Nanobody variants against a four helix bundle protein from Chitinophagaceae

The nanobody covered a mostly helical surface on its target, a four helix bundle protein from Chitinophagaceae. Two stretches far apart in the target's sequence formed the site, presenting leucines and an isoleucine among acidic residues, lysines and other polar side chains. Every structure and binding outcome here was computed, with no affinity measurement behind it.

Target sequence: MVYKLGDLEVYNLAEDYSNLIWEIVEKWDSFAKFGLGRQITDAADSISANIAEGYGRYFLKENINFCFYARGSLLETKSWLRKCVTRNLIEKEKHELLLQQLETIHKKLNGYIKVLKTNLQKQNTTTNKQVN

Starting nanobody sequence: DVQLVESGGGLVQPGGSLRLSCAASGFTSRIREMGWFRQAPGKEREFIGGIDVRYGVTFYAVSVKGRFTISRDNSKNTLYLQMNSLRPEDTAVYYCAALGRSSGIPGEIELYWGQGTLVTVSS

Here is the predicted structure of the unmutated complex.
């Protein structure tokens, strides 16, 4: 049972990941930092931001939709990570650790979506559930 | 900065088990992620799996999933790799790696490596 946003594992993992990306990017030269660095930072930040937005919604359908947006931002982050390697901004082995952590977040996000979908189905089968 | 020392390598028969340890010392308070890589003779270094230090969430390469387990003792700054159902293709030098912010203000996110420990799986 999740009591508050700060107890949601996938949110905390995504938040921590975005801060790790920030710490990496903040040391790049200005060309890289404000070009590709801005793009990957925005994409990574959007993962946790979309999870938080969905969590704040009253209706489970809305929460699920924002989790899909978070998954989109996660895939975008993977794309930017690839460019970081190609452009020699992140070494190969560092990229492998960062990518595998992001894959773990992806699996946890899909698990969270599955839980939300199951709960939505339970609401639909209890025909007298009231919206407050 | 961070020093990593692997131990526990050795010779083991196919189907056997082995537990590797990686002791982290030095400036360890900013380690964000730890993991294991391996390198077989004539091959590129291969990612095995890792752990998020803050939340303890583990992740694994497909080649070892279900056979290898990563754990960490936070109080001792020690990473473990439990290897079960070992196969001859698991023969490699196993390296511990840590991703963390180096000492200094501000420090950089660096990838630190141990010296490696040899695991040989042979009849």

Residues were numbered sequentially along each chain, without an antibody numbering scheme. In the starting model, the binder's CDR1 reached target Asp16, Leu20, Glu23 and Leu97. CDR2 lay against target Asn12, Leu13 and Asp16 on one stretch and Gln100, Thr104 and Lys108 on the other. CDR3 covered the target from Leu20 to Lys27, along with Glu93 and Lys94, while framework side chains met the region from Lys92 to Gln100. Each mutant was made from, and compared with, the best design at that point, called the parent.

1. The F59Y/I109Y double replacement was predicted to be roughly neutral for affinity. In CDR2, Phe59 had rested against target Gln100 and Thr104, whereas Tyr59 touched only Gln100. In CDR3, Tyr109 kept the isoleucine's contacts with target Leu20, Glu23 and Ile24 and its backbone hydrogen bond to Lys94, and added a hydrogen bond to Glu23. The replacements could have been individually harmless or could have offset each other. The starting design remained the parent.

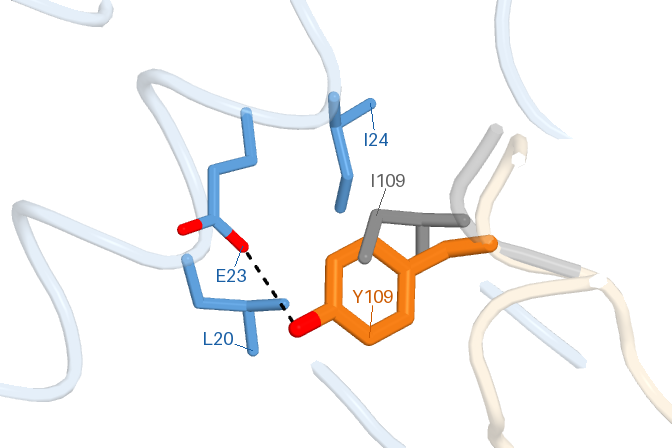
Binder replacement I109Y, with the old side chain in gray, the new one in orange and target Leu20, Glu23 and Ile24 in blue. In every panel, a dashed line is a polar contact in that particular model; the text goes by what most predictions agree on, which may be fewer bonds.

2. In the computed complex, E33W/E110L was an affinity-enhancing change. Trp33 in CDR1 lay against target Leu97, as Glu33 had, while position 110 in CDR3 made no lasting target contact before or after. Elsewhere, binder Leu99 gained contact with target Leu97 as binder Phe37 lost it, and binder Pro106 formed a backbone hydrogen bond to target Lys27. Removing a carboxylate from beside a leucine plausibly helped, since charges are costly to shield from water, but an indirect contribution from Leu110 could not be excluded. Both replacements were carried forward.

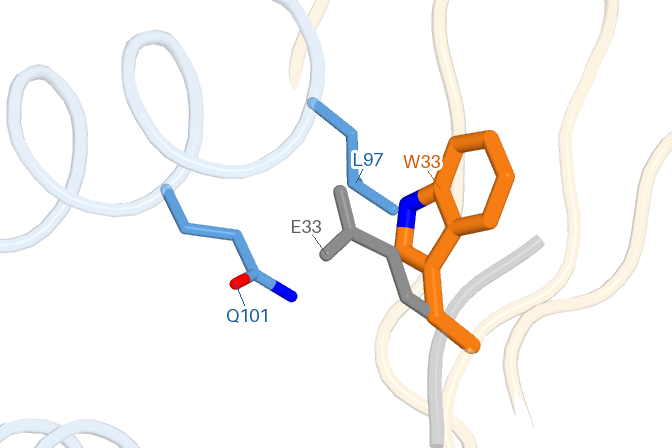
Binder replacement E33W beside target Leu97 and Gln101.

3. Modeling suggested that L99Y/P106Y greatly loosened binding relative to the parent. Both positions were in CDR3, where Leu99 had nestled among target Leu20, Lys94 and Leu97, and Pro106 had made the backbone hydrogen bond to target Lys27. The mutant could not be placed reliably on the target, so its contacts were unknown. A tyrosine might have crowded the space around position 99, or losing proline might have relaxed the loop's shape. The parent was kept.

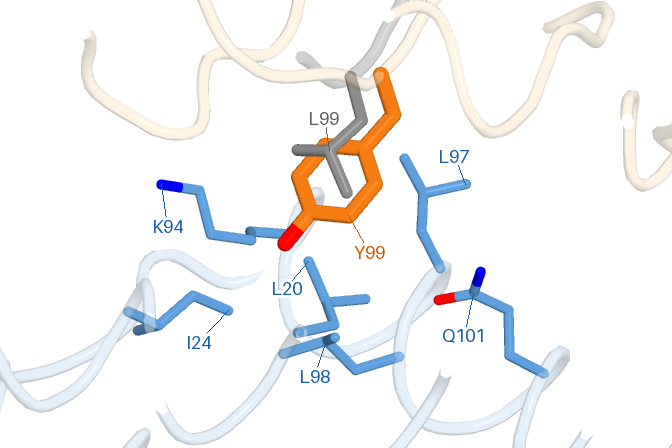
Binder replacement L99Y with target Leu20, Ile24, Lys94, Leu97, Leu98 and Gln101.

4. The Y55N replacement reduced predicted affinity for the target. Tyr55 in CDR2 had spread across target Asn12, Leu13 and Asp16, but Asn55 only grazed Leu13, and binder Val57 lost its own contact with that leucine. Binder Asp52 also ceased to sit close to target Asp16, yet any relief of charge repulsion was evidently insufficient. The broad ring seemed to supply coverage that a short amide could not, and Tyr55 was retained.

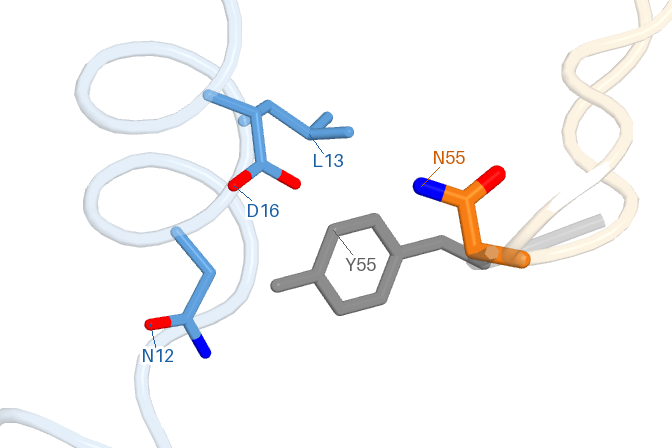
Binder replacement Y55N beside target Asn12, Leu13 and Asp16.

5. For the modeled complex, I109Y alone was a strongly affinity-reducing change. Tyr109 still touched target Leu20 and Glu23, kept the backbone hydrogen bond to Lys94 and added a hydrogen bond to Glu23, but it lost the isoleucine's contact with Ile24. The polar gain apparently did not repay a poorer nonpolar fit. In mutant 1, the same tyrosine had kept Ile24 with no net penalty, so its effect may have depended on the residues at binder positions 33, 59 and 110. The parent was unchanged.

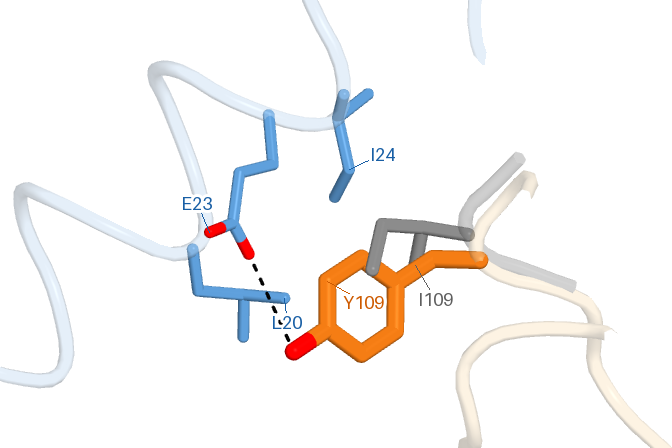
Binder replacement I109Y with target Leu20, Glu23 and Ile24.

6. The modeled complex suggested that D52S tightened binding compared with the parent. Asp52 in CDR2 had held its negative charge close to that of target Asp16, whereas Ser52 had no persistent contact with the target. Because no new interaction appeared, the gain most likely came from removing repulsion with a small, uncharged side chain. This mutant became the parent, carrying E33W/D52S/E110L.

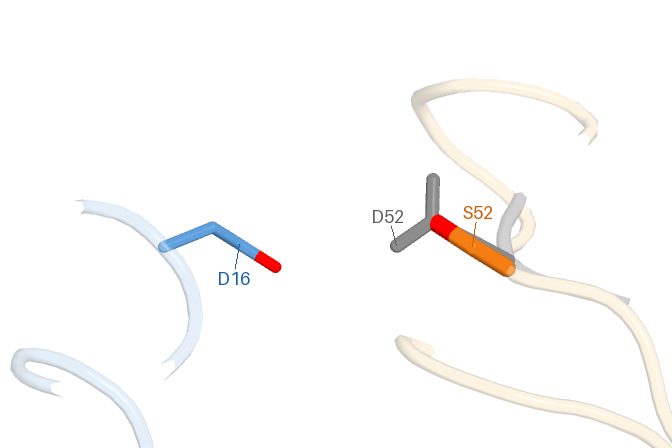
Binder replacement D52S near target Asp16.

7. The F59Y/I109F double replacement sharply reduced computed affinity. In this parent, binder Phe59 lay against target Gln100 and Gln101, and Tyr59 shifted to Gln101 and Thr104. Binder Phe109 preserved the contacts with target Leu20, Glu23 and Ile24 and the backbone hydrogen bond to Lys94. These contacts did not explain so large a loss. A flat ring might have fitted less well than branched isoleucine, but neither replacement was tested alone, and both were dropped.

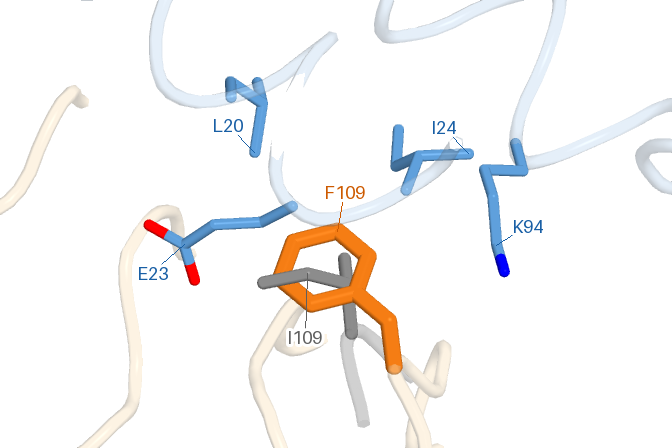
Binder replacement I109F among target Leu20, Glu23, Ile24 and Lys94.

8. I109H was predicted to be a strongly affinity-reducing change for the complex. His109 reached the same target residues as isoleucine, Leu20, Glu23 and Ile24, retained the backbone hydrogen bond to Lys94 and gained a hydrogen bond to Glu23. No missing contact accounted for the result. A polar ring was probably a poor match for the target's leucine and isoleucine, and, as in mutant 5, bonding to Glu23 did not rescue it. Ile109 stayed.

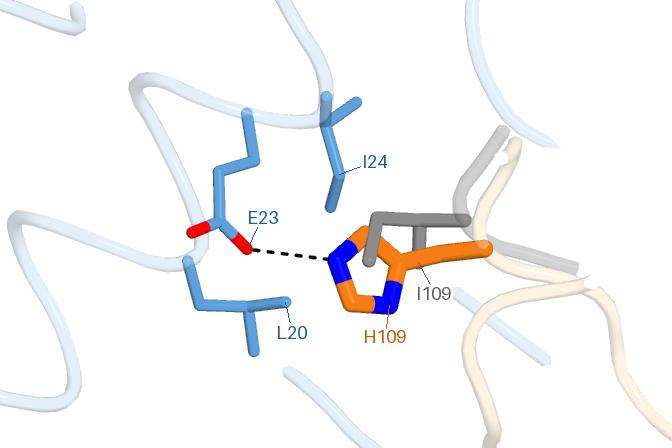
Binder replacement I109H beside target Leu20, Glu23 and Ile24.

9. The model indicated that R32T bound far more loosely than the parent. Arg32 in CDR1 had formed salt bridges with target Asp16 and Glu23 while lying against Leu20, and Thr32 maintained none of these interactions. Arginine appeared well suited to this helix face, since its long side chain could cover the leucine and bring a positive charge to the acids on either side. Threonine offered neither the reach nor the charge, and it was not adopted.

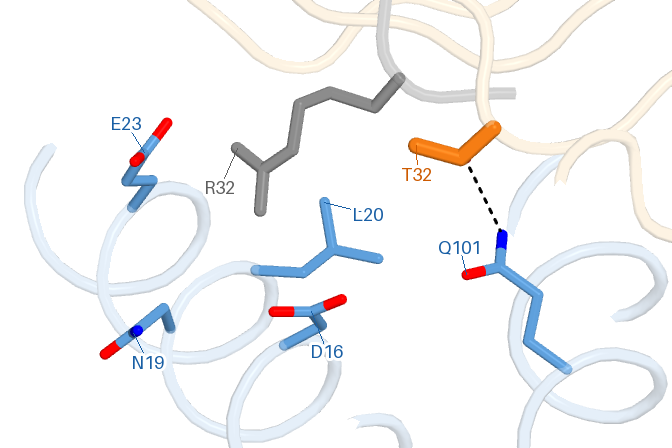
Binder replacement R32T with target Asp16, Asn19, Leu20, Glu23 and Gln101.

10. The L99I replacement greatly reduced predicted affinity. Leu99 had bridged the two stretches of the site by touching target Leu20, Lys94 and Leu97, but the mutant gave no dependable bound arrangement from which to read contacts. Isoleucine matches leucine in size and is similarly nonpolar, though it branches closer to the backbone. The result therefore suggested a strict shape requirement, either against the target or within CDR3, and was compatible with mutant 3. Leu99 was kept.

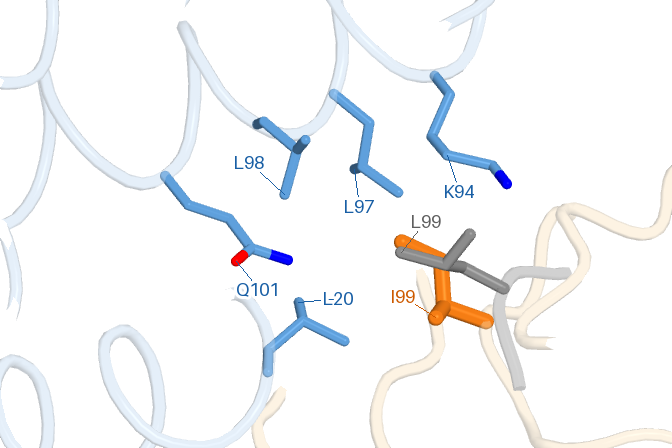
Binder replacement L99I with target Leu20, Lys94, Leu97, Leu98 and Gln101.

11. In the computed complex, W33G was an affinity-reducing change. Trp33 had covered target Leu97, while glycine, lacking a side chain, made no sustained target contact. The loss supported a role for nonpolar packing at position 33, although added backbone flexibility in CDR1 could also have contributed. The parent stood.

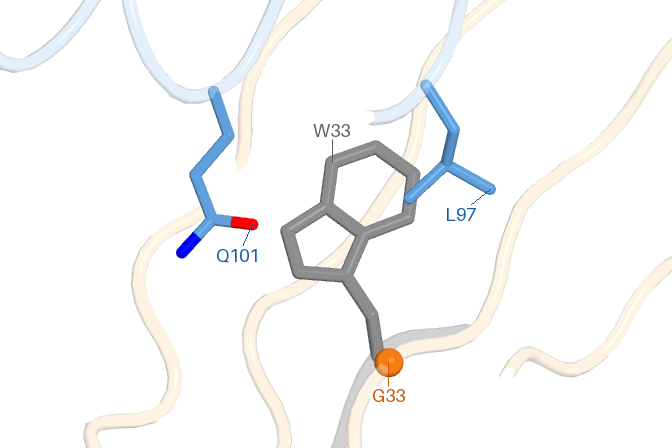
Binder replacement W33G near target Leu97 and Gln101.

12. Modeling suggested that Y55I/I109F loosened binding by a wide margin relative to the parent. Ile55 still met target Asn12, Leu13 and Asp16, and Phe109 still met target Leu20, Glu23 and Ile24, with the backbone hydrogen bond to Lys94 intact. Elsewhere, binder Val57 picked up target Glu9, and binder Leu99 lost target Lys94. The similarly large loss in mutant 7 cast suspicion on the shared Phe109 without isolating its effect. Neither replacement was carried forward.

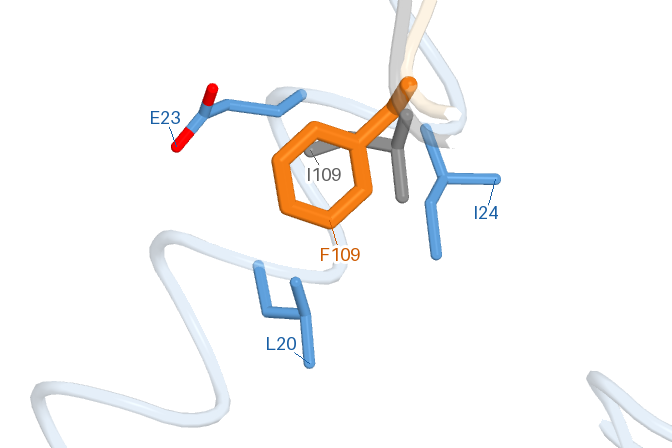
Binder replacement I109F beside target Leu20, Glu23 and Ile24.

13. The G107E replacement lowered predicted affinity for the target. Gly107 in CDR3 had only brushed target Lys27, whereas Glu107 made a backbone hydrogen bond to it, though no salt bridge. That added contact left the loss unexplained. Glycine can adopt backbone angles that are difficult for other residues, so the loop may have depended on that freedom. Gly107 was retained.

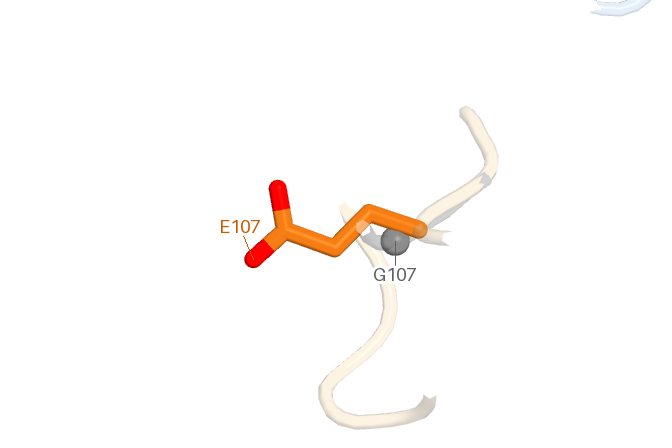
Binder replacement G107E, with no target residue near enough to be drawn.

14. For the modeled complex, V57F/F59Y was an affinity-reducing change. Within CDR2, Phe57 kept the valine's contact with target Leu13 and extended to Glu9. Tyr59 again exchanged target Gln100 for Thr104 while keeping Gln101. Either the extra bulk at position 57 or the shifted ring at position 59 could have been responsible, and touching more of the target brought no net benefit. The parent was kept.

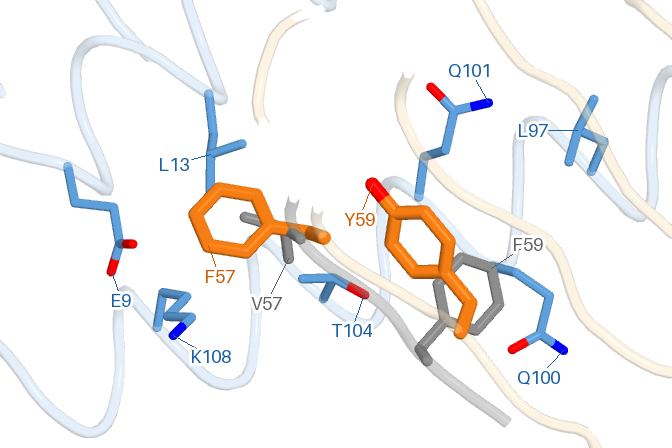
Binder replacements V57F/F59Y with target Glu9, Leu13, Leu97, Gln100, Gln101, Thr104 and Lys108.

15. The model suggested that S103P weakened binding compared with the parent. Neither serine nor proline at this CDR3 position engaged the target consistently, so direct contacts offered no explanation. Proline restricts the backbone and removes an amide hydrogen, which might have disfavored the loop's bound shape. Ser103 stayed.

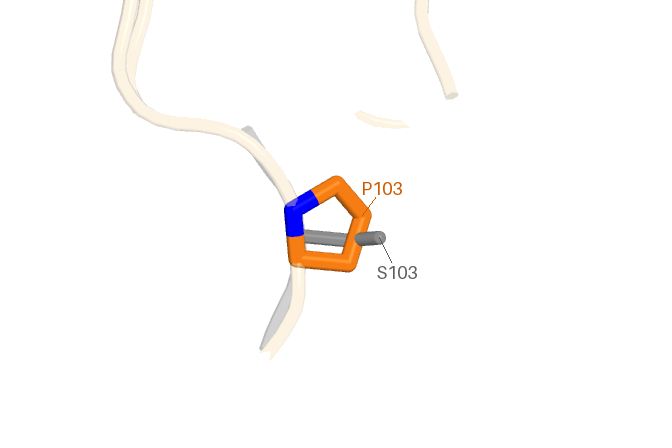
Binder replacement S103P, with no target residue close enough to appear.

16. The W33L replacement enhanced predicted affinity for the target. Leu33 kept the tryptophan's contact with target Leu97 and also reached Gln101. In CDR3, Leu99 traded target Leu20 for Leu98, and Leu111 gained target Glu91. Taken with the glycine result, this suggested that position 33 benefited from a nonpolar side chain, and that one of moderate size let the surrounding surfaces settle together better than a bulky indole did. This mutant became the parent.

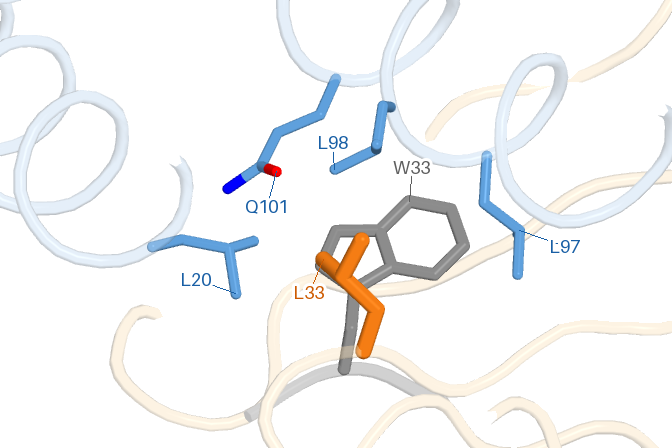
Binder replacement W33L among target Leu20, Leu97, Leu98 and Gln101.

17. In the computed complex, R54N was an approximately affinity-neutral change. Arg54 in CDR2 had formed a salt bridge with target Asp16, and Asn54 instead lay against that aspartate and hydrogen-bonded to it. A neutral polar partner thus seemed an adequate substitute for a positive charge here. With no clear gain, the parent kept Arg54.

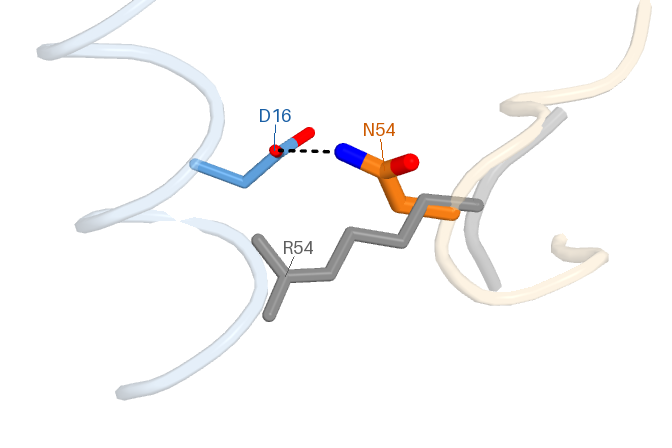
Binder replacement R54N beside target Asp16.

The best design overall was mutant 16, which differed from the start by E33L/D52S/E110L. It was predicted to bind far better than the starting nanobody, and its interface was modeled with confidence.

Final nanobody sequence: DVQLVESGGGLVQPGGSLRLSCAASGFTSRIRLMGWFRQAPGKEREFIGGISVRYGVTFYAVSVKGRFTISRDNSKNTLYLQMNSLRPEDTAVYYCAALGRSSGIPGEILLYWGQGTLVTVSS

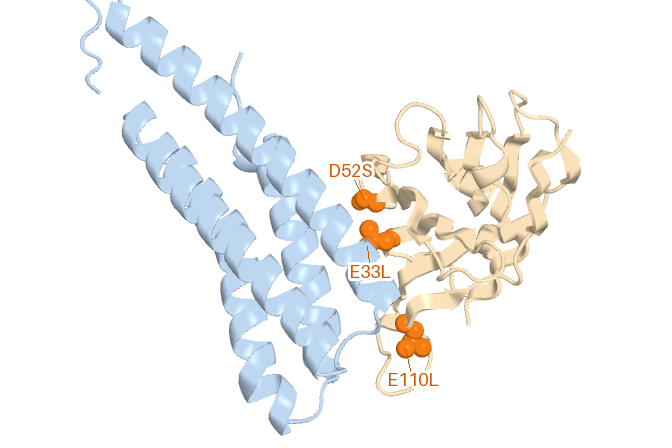
The whole final complex, with the target in pale blue, the binder in pale orange and the side chains changed by E33L/D52S/E110L as orange spheres.

Taken together, the predictions favored a binder that met the target's nonpolar residues with aliphatic side chains of the appropriate shape. Binder Leu33 covered target Leu97 and Gln101, binder Leu99 met target Lys94 and Leu98, and binder Ile109 lay across target Leu20, Glu23 and Ile24. Aromatic residues had their place elsewhere, with binder Tyr55 over target Asn12, Leu13 and Asp16, and binder Phe59 against target Gln100 and Gln101. Framework Phe37, Phe47 and Trp113 added packing between target Glu93 and Gln100, although they were never varied.

At the target's acidic patch, the predictions favored a long, positive side chain at binder position 32, an uncharged residue such as serine at 52, and a hydrogen bond donor, either arginine or asparagine, at 54. Binder Arg101 paired with target Glu23 and Glu26, and binder Glu44 with target Lys92, but the value of these salt bridges was untested, as was that of Leu110 alone.

The predictions argued against placing a negative charge near target Asp16, cutting back to threonine at binder position 32, glycine at 33 or asparagine at 55, and moving the branch point at 99. They also generally disfavored rings at 109, which broke even only alongside F59Y in the starting design. Within CDR3, they favored keeping Ser103 and Gly107, even though these residues made little or no contact with the target.